The target was a peroxiredoxin from Methylorubrum, a member of a family of enzymes that reduce peroxides.

Target sequence: MVVSRTGRFIALACLGWALSAPGRAAETAAPSTTSLYATELKNLQDQPQTLEAYKGKVSVVYFWATWCAPCQIETPKLVRLYDKFKDKGVVVIGIALDNADKVRAFTKKMGVAYPTVYGGTSAIQIGRDLGNDVGAVPFTVILDRDGKVVETIKGDTPDGKLEAILAPLAG

Starting design, an 84-residue minibinder: EDPVKLTLKIRREGGRYTIKYEDDRVEVKEVEVDDDADEDDLLEAAMKLVNEMMERYRNSKNKEEQMRRLLDQLLSQLDQVLNQ

Here is the predicted structure of the unmutated complex.
Amino acid sequence: MVVSRTGRFIALACLGWALSAPGRAAETAAPSTTSLYATELKNLQDQPQTLEAYKGKVSVVYFWATWCAPCQIETPKLVRLYDKFKDKGVVVIGIALDNADKVRAFTKKMGVAYPTVYGGTSAIQIGRDLGNDVGAVPFTVILDRDGKVVETIKGDTPDGKLEAILAPLAG
Amino acid sequence: EDPVKLTLKIRREGGRYTIKYEDDRVEVKEVEVDDDADEDDLLEAAMKLVNEMMERYRNSKNKEEQMRRLLDQLLSQLDQVLNQ
């Protein structure tokens, strides 16, 4: 089902059969969160970090970069979203496609309080596994407490959309 | 509207990394990065170019196929140049 701005998201979990070579054209791979939780990235203190600790929370995973002009508008929205929902079982997690010094400067300037990690090609691969096969930014993924993908959004989010999705998931 | 064929190439030349993408009718862009750059710096430069191409060719009928292909090329070539 395709809808204009608010799109109905139906997460189709294609169970199990990633090995079927003849069915590649006919098989739709579901988004996979395996690499999101397992991949070692770096936090803003340059320490290794996986995102395993965030399992059990509703997660807003936000892929961005300092060179990404729409991210200048989107990041403040994520800051406010985190402030509103952090006490309701929601975490915002920033995954930056940028070098460490630029990420630290930008997050300081914008007042980002949510967890932020950065990585090289591993961060790109996480995004691809979540449905961003072209590597576009900004790219936002909403996961429920079971780690199931509820929504993916390529580009800027419409005002109020993230809150509308999170409200029934929070608390 | 017209289909496009895009390629991306990363090379280590004369103490620098050169990242070039081009289409089959018009040379598009080339960027130099110092060869002491780490993977994150090289990735930043390459991803910026890929996203610029995504915007430039957003109306091409095969844009998603070509952007996916460029990202595959980027990942493969980063591995190659960083090994040597």

The site on the target combined a nonpolar patch (W67, I124, V134 and A136) with a polar rim (D98, N99, K102, R128 and D133), and much of it lay in loops. The binder approached with two helices, the first running from target N99 past W67 and the second lying against target T121, R128 and V134. Structures and outcomes alike were computed, not measured, and each effect came from comparing predicted interfaces. Every mutant was made from the best design up to that point, the working design, and was judged against it.

E44D+L71H likely disfavored complex formation, and by a wide margin. Binder E44 had rested against target W67 and D98, hydrogen-bonded to N99 and formed a salt bridge with K102, while binder L71 had nestled among target I124, R128 and V134. The mutant could not be placed reliably on the target, so its contacts were unknown. A polar histidine may have suited the nonpolar patch poorly, but the shortened acid could also have been responsible.

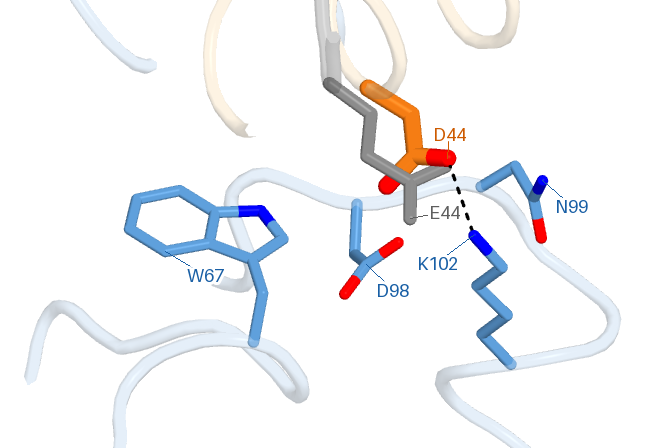
E44D beside target W67, D98, N99 and K102, with the old side chain in gray, the new one in orange and target residues in blue. Here and below, any dashes link polar atoms that lie close in one sampled model; the text goes by what most predictions agree on, which may be fewer bonds.

E44A was predicted to enhance affinity. Alanine at this first-helix position surrendered the bonds to target N99 and K102 and touched only D98. The glutamate had held its negative charge close to that aspartate, so relief of repulsion or crowding plausibly outweighed the lost bonds. This mutant became the working design.

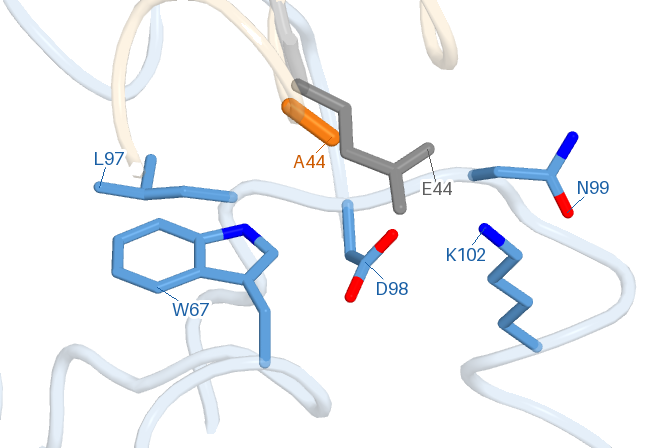
E44A among target W67, L97, D98, N99 and K102.

Following D72E, the binder was expected to hold the target about as tightly as before. Either acid reached from the second helix to form a salt bridge with target R128, and the longer one was not retained.

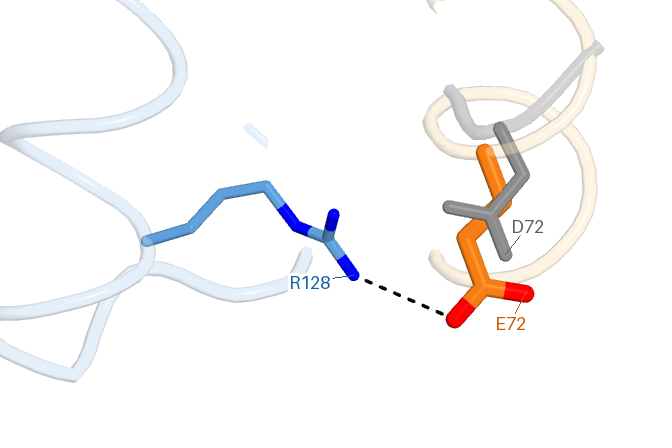
D72E with target R128.

The computed effect of K48R+M54K was unfavorable for binding. In the first helix, arginine lay against target W67 as lysine had. Binder M54, however, had covered target V134, G135 and A136, whereas K54 only grazed A136, and binder N51 lost its hydrogen bonds to the backbone of target G135 and V137. Loss of nonpolar cover on this loop seemed the likelier cause, although neither substitution was tested alone.

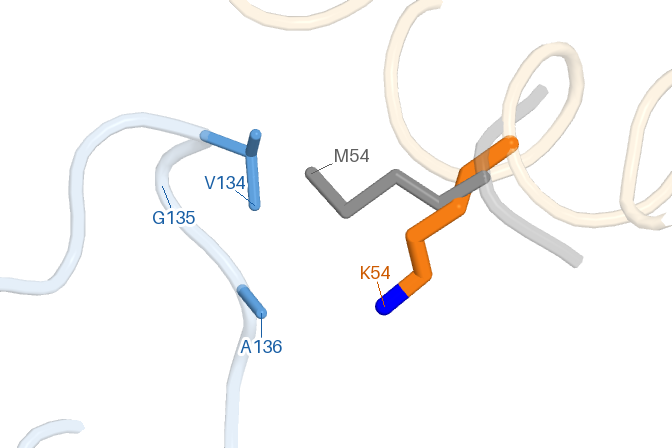
M54K beside target V134, G135 and A136.

D41W+L75Q likely disfavored complex formation. Tryptophan lay against target N99 and K102 but lacked the hydrogen bond and salt bridge that binder D41 had made with them. On the second helix, Q75 kept the leucine's contact with target I124, lost T121 and hydrogen-bonded to Q125 and R128. Binder N51 again let go of the target backbone. The new polar bonds apparently did not repay the combined losses.

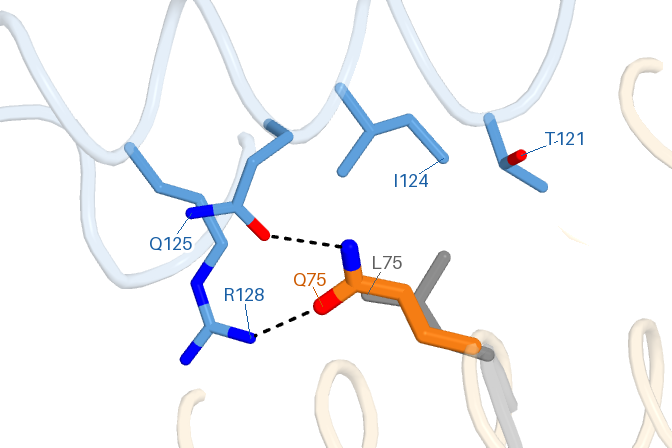
L75Q with target T121, I124, Q125 and R128.

E64I was modelled as affinity-neutral. It removed a second-helix negative charge near target D133 and added a contact with V134, while binder M54 lost touch with target G135. The exchange looked chemically attractive, yet the working design stayed as it was.

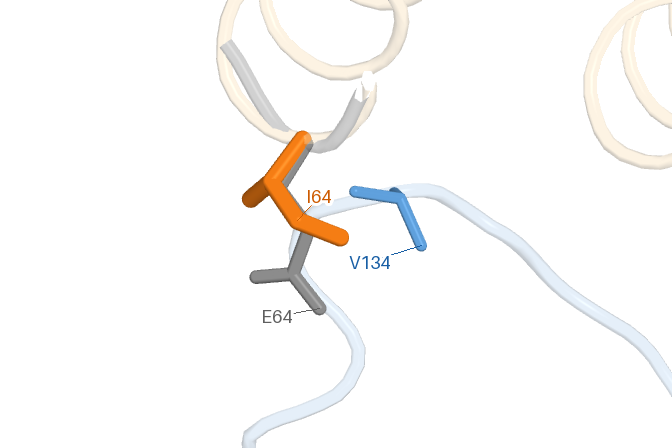
E64I near target V134, with the old binder superimposed on the new pose.

With L71I, the binder was predicted to bind about as tightly as the working design. The branched isomer kept target I124 and V134 and traded R128 for G135. Hydrogen bonds were gained at binder E39 and D40 and one was lost at N51, perhaps in rough balance. Leucine was kept.

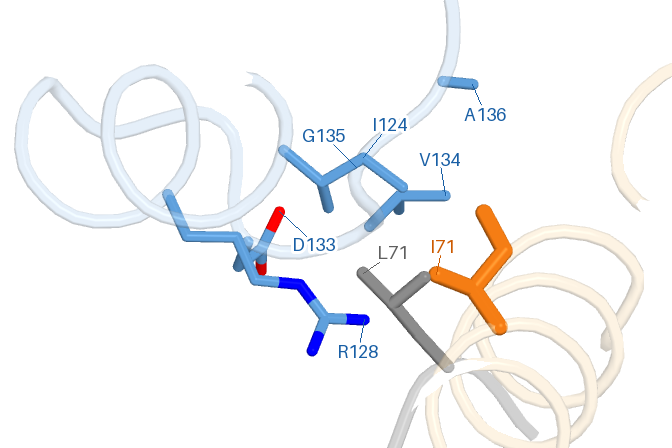
L71I among target I124, R128, V134 and G135.

For D41E+L43F, the computed effect on binding was neutral. Phenylalanine extended the first helix's contact from target G120 and I124 to L97 and T121. Glutamate, though, scarcely reached target N99 and made neither of the aspartate's bonds, and binder N51 lost its bonds to the target backbone. Gains and losses may have cancelled, and the pair was set aside.

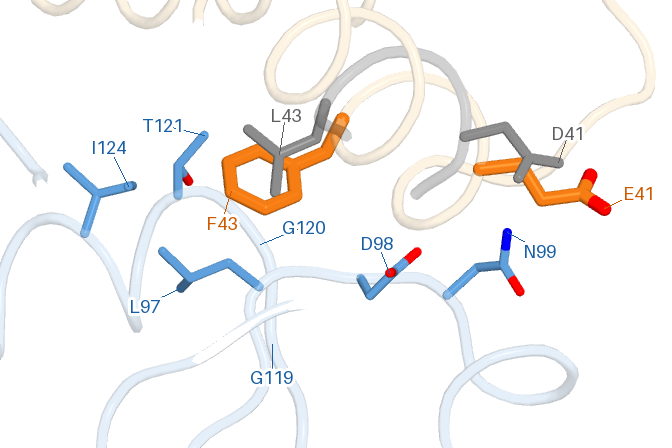
D41E+L43F with target L97, N99, G120, T121 and I124.

R68F+L78M likely left complex formation unaffected. On the second helix, F68 replaced a salt bridge to target D133 with packing against R128 and D133, while M78 touched target T121 as leucine had. That salt bridge thus appeared replaceable, but neither substitution was carried forward.

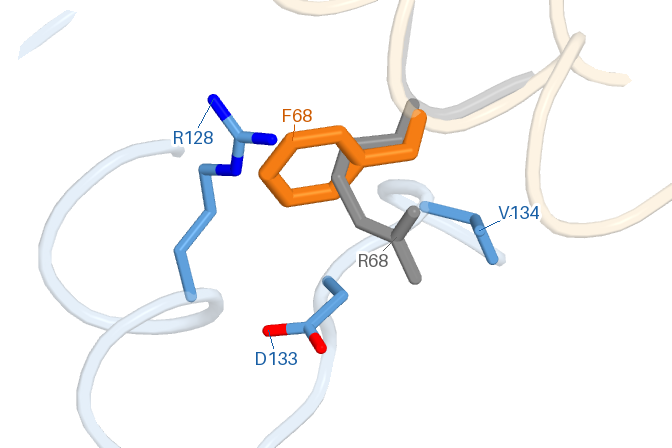
R68F beside target R128, D133 and V134.

N51E was predicted to reduce affinity. Both side chains lay against target W67, but only asparagine hydrogen-bonded to the backbone of G135 and V137. Its first-helix neighbors M47 and M54 also lost contacts with that loop. An amide can donate hydrogen bonds to backbone carbonyls and a charged carboxylate cannot, which probably explained the preference.

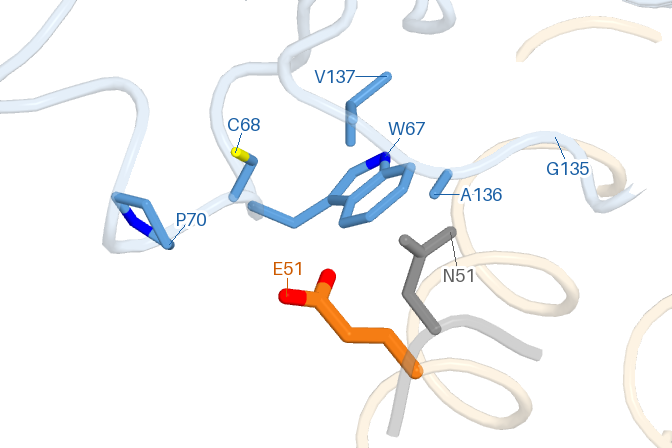
N51E with target W67, G135, A136 and V137.

Following A44L, the binder was expected to bind less tightly. Leucine reached target L97 as well as D98, but binder D40 and D41 lost their hold on target N99, and D40 bonded to T121 instead. The extra bulk seemed to displace the start of the helix. Taken with the earlier glutamate, this suggested that position 44 was best kept small.

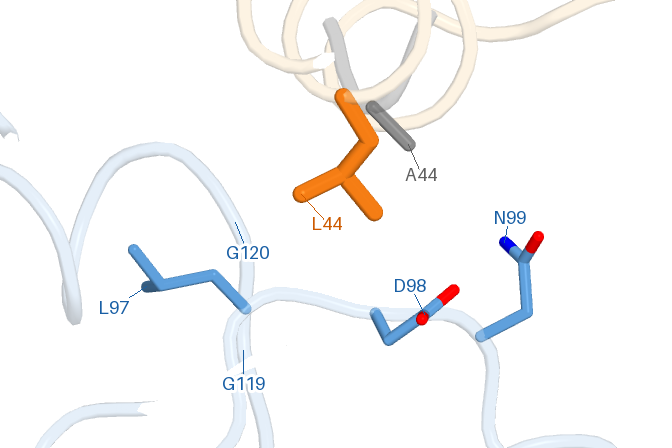
A44L near target L97, D98 and N99, with the old binder superimposed on the new pose.

The modelled effect of V26G+D40L was favorable for binding. Position 26, in the binder's third strand, made no lasting target contact in either form. Near the start of the first helix, L40 kept the aspartate's contacts with target N99 and Y118 and added D98. Exchanging an acid for a nonpolar group beside an aromatic ring and another acid was a plausible source of the gain, although a contribution from V26G could not be excluded. Both joined E44A in the working design.

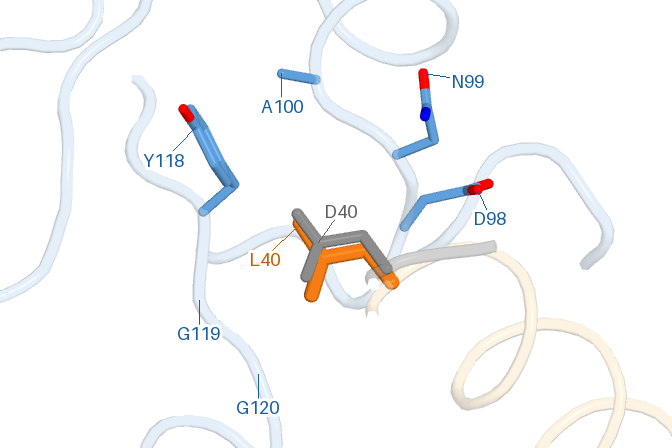
D40L among target D98, N99, Y118 and G119.

L43V+Q77D likely favored complex formation. The smaller valine stayed against target G120 but gave up I124, and position 77 in the second helix had no persistent target contact before or after. Binder L40, N51 and L71 gained contacts with target G119, V137 and G135, respectively, while binder D41 lost its salt bridge and L71 left target I124. The helices may have settled into a better fit, but the contacts did not reveal which substitution mattered. Both entered the working design.

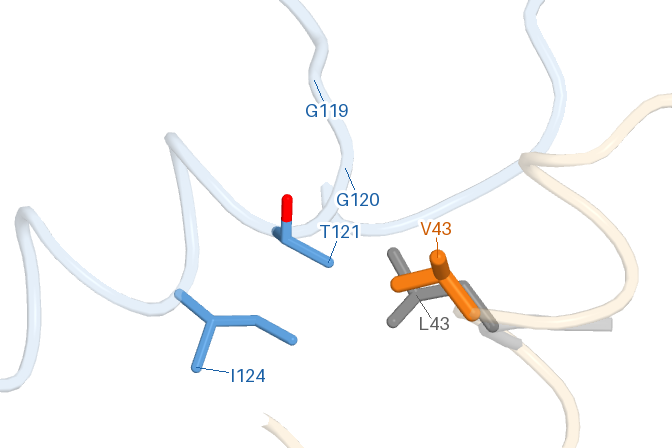
L43V beside target G119, G120, T121 and I124.

L71R+L75K was predicted to reduce affinity sharply. Together, these second-helix leucines had covered target T121, I124, R128, V134 and G135. In the mutant, R71 turned to a salt bridge with target D133, binder R68 lost its own bridge to that residue, and K75 put a positive charge beside target R128. Lost nonpolar packing and added repulsion probably both contributed.

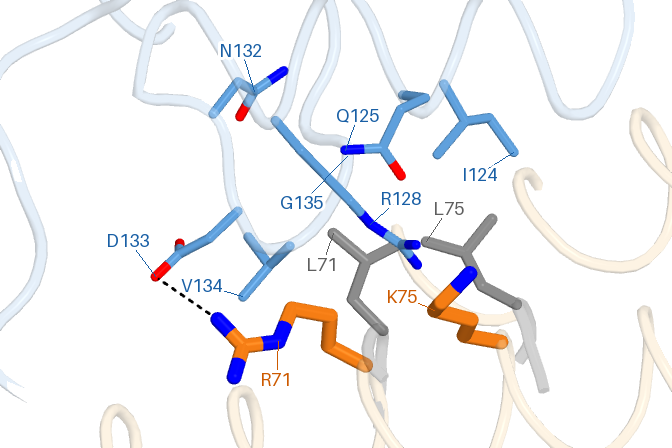
L71R+L75K with target I124, R128, D133 and V134.

After R25K+M67F, binding was expected to be about as tight as in the working design. Position 25 lay in a binder loop, where neither residue engaged the target steadily, and binder F67 met target V134 from the second helix just as methionine had. The pair was not adopted.

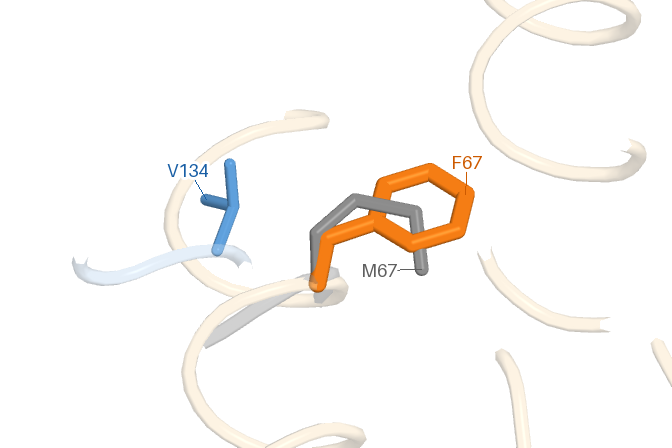
Binder M67F beside target V134.

The best design overall was therefore V26G+D40L+L43V+E44A+Q77D. Its interface was modelled with confidence, and its predicted binding was far better than that of the starting design.

Final sequence: EDPVKLTLKIRREGGRYTIKYEDDRGEVKEVEVDDDADELDLVAAAMKLVNEMMERYRNSKNKEEQMRRLLDQLLSDLDQVLNQ

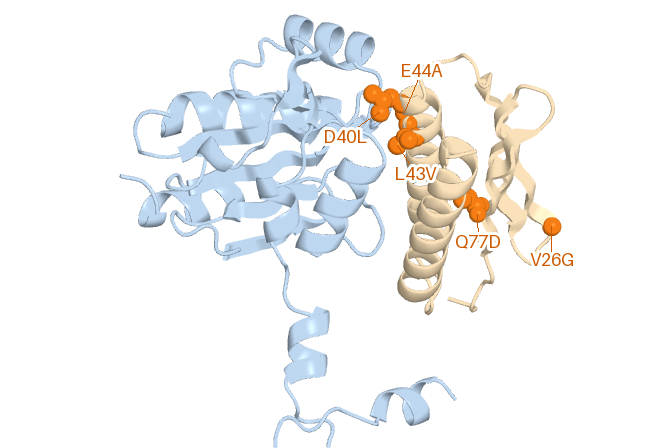
The whole final complex, with the target in pale blue, the binder in pale orange and side chains that differ from the start as orange spheres.

Against this target, the predictions favored a first helix with alanine at position 44, facing target D98, and asparagine at 51, bonded to the backbone of G135 and V137. Single substitutions supported both choices. Paired substitutions pointed, less firmly, to leucine at 40 against target Y118, aspartate at 41 bonded to N99, a compact valine at 43 over G120 and methionine at 54 on V134 and A136. Binder M47 and K48 covered target W67, although M47 was never varied.

On the second helix, the predictions favored aliphatic side chains at 71 and 75, across target I124, R128 and V134. They tolerated either acid at 72 and the alternatives tried at 64, 67, 68 and 78. They argued against an acid or a bulky residue at 44, an acid at 51 and, on the evidence of pairs, polar or charged residues at 54, 71 and 75, even where these offered a new hydrogen bond or salt bridge.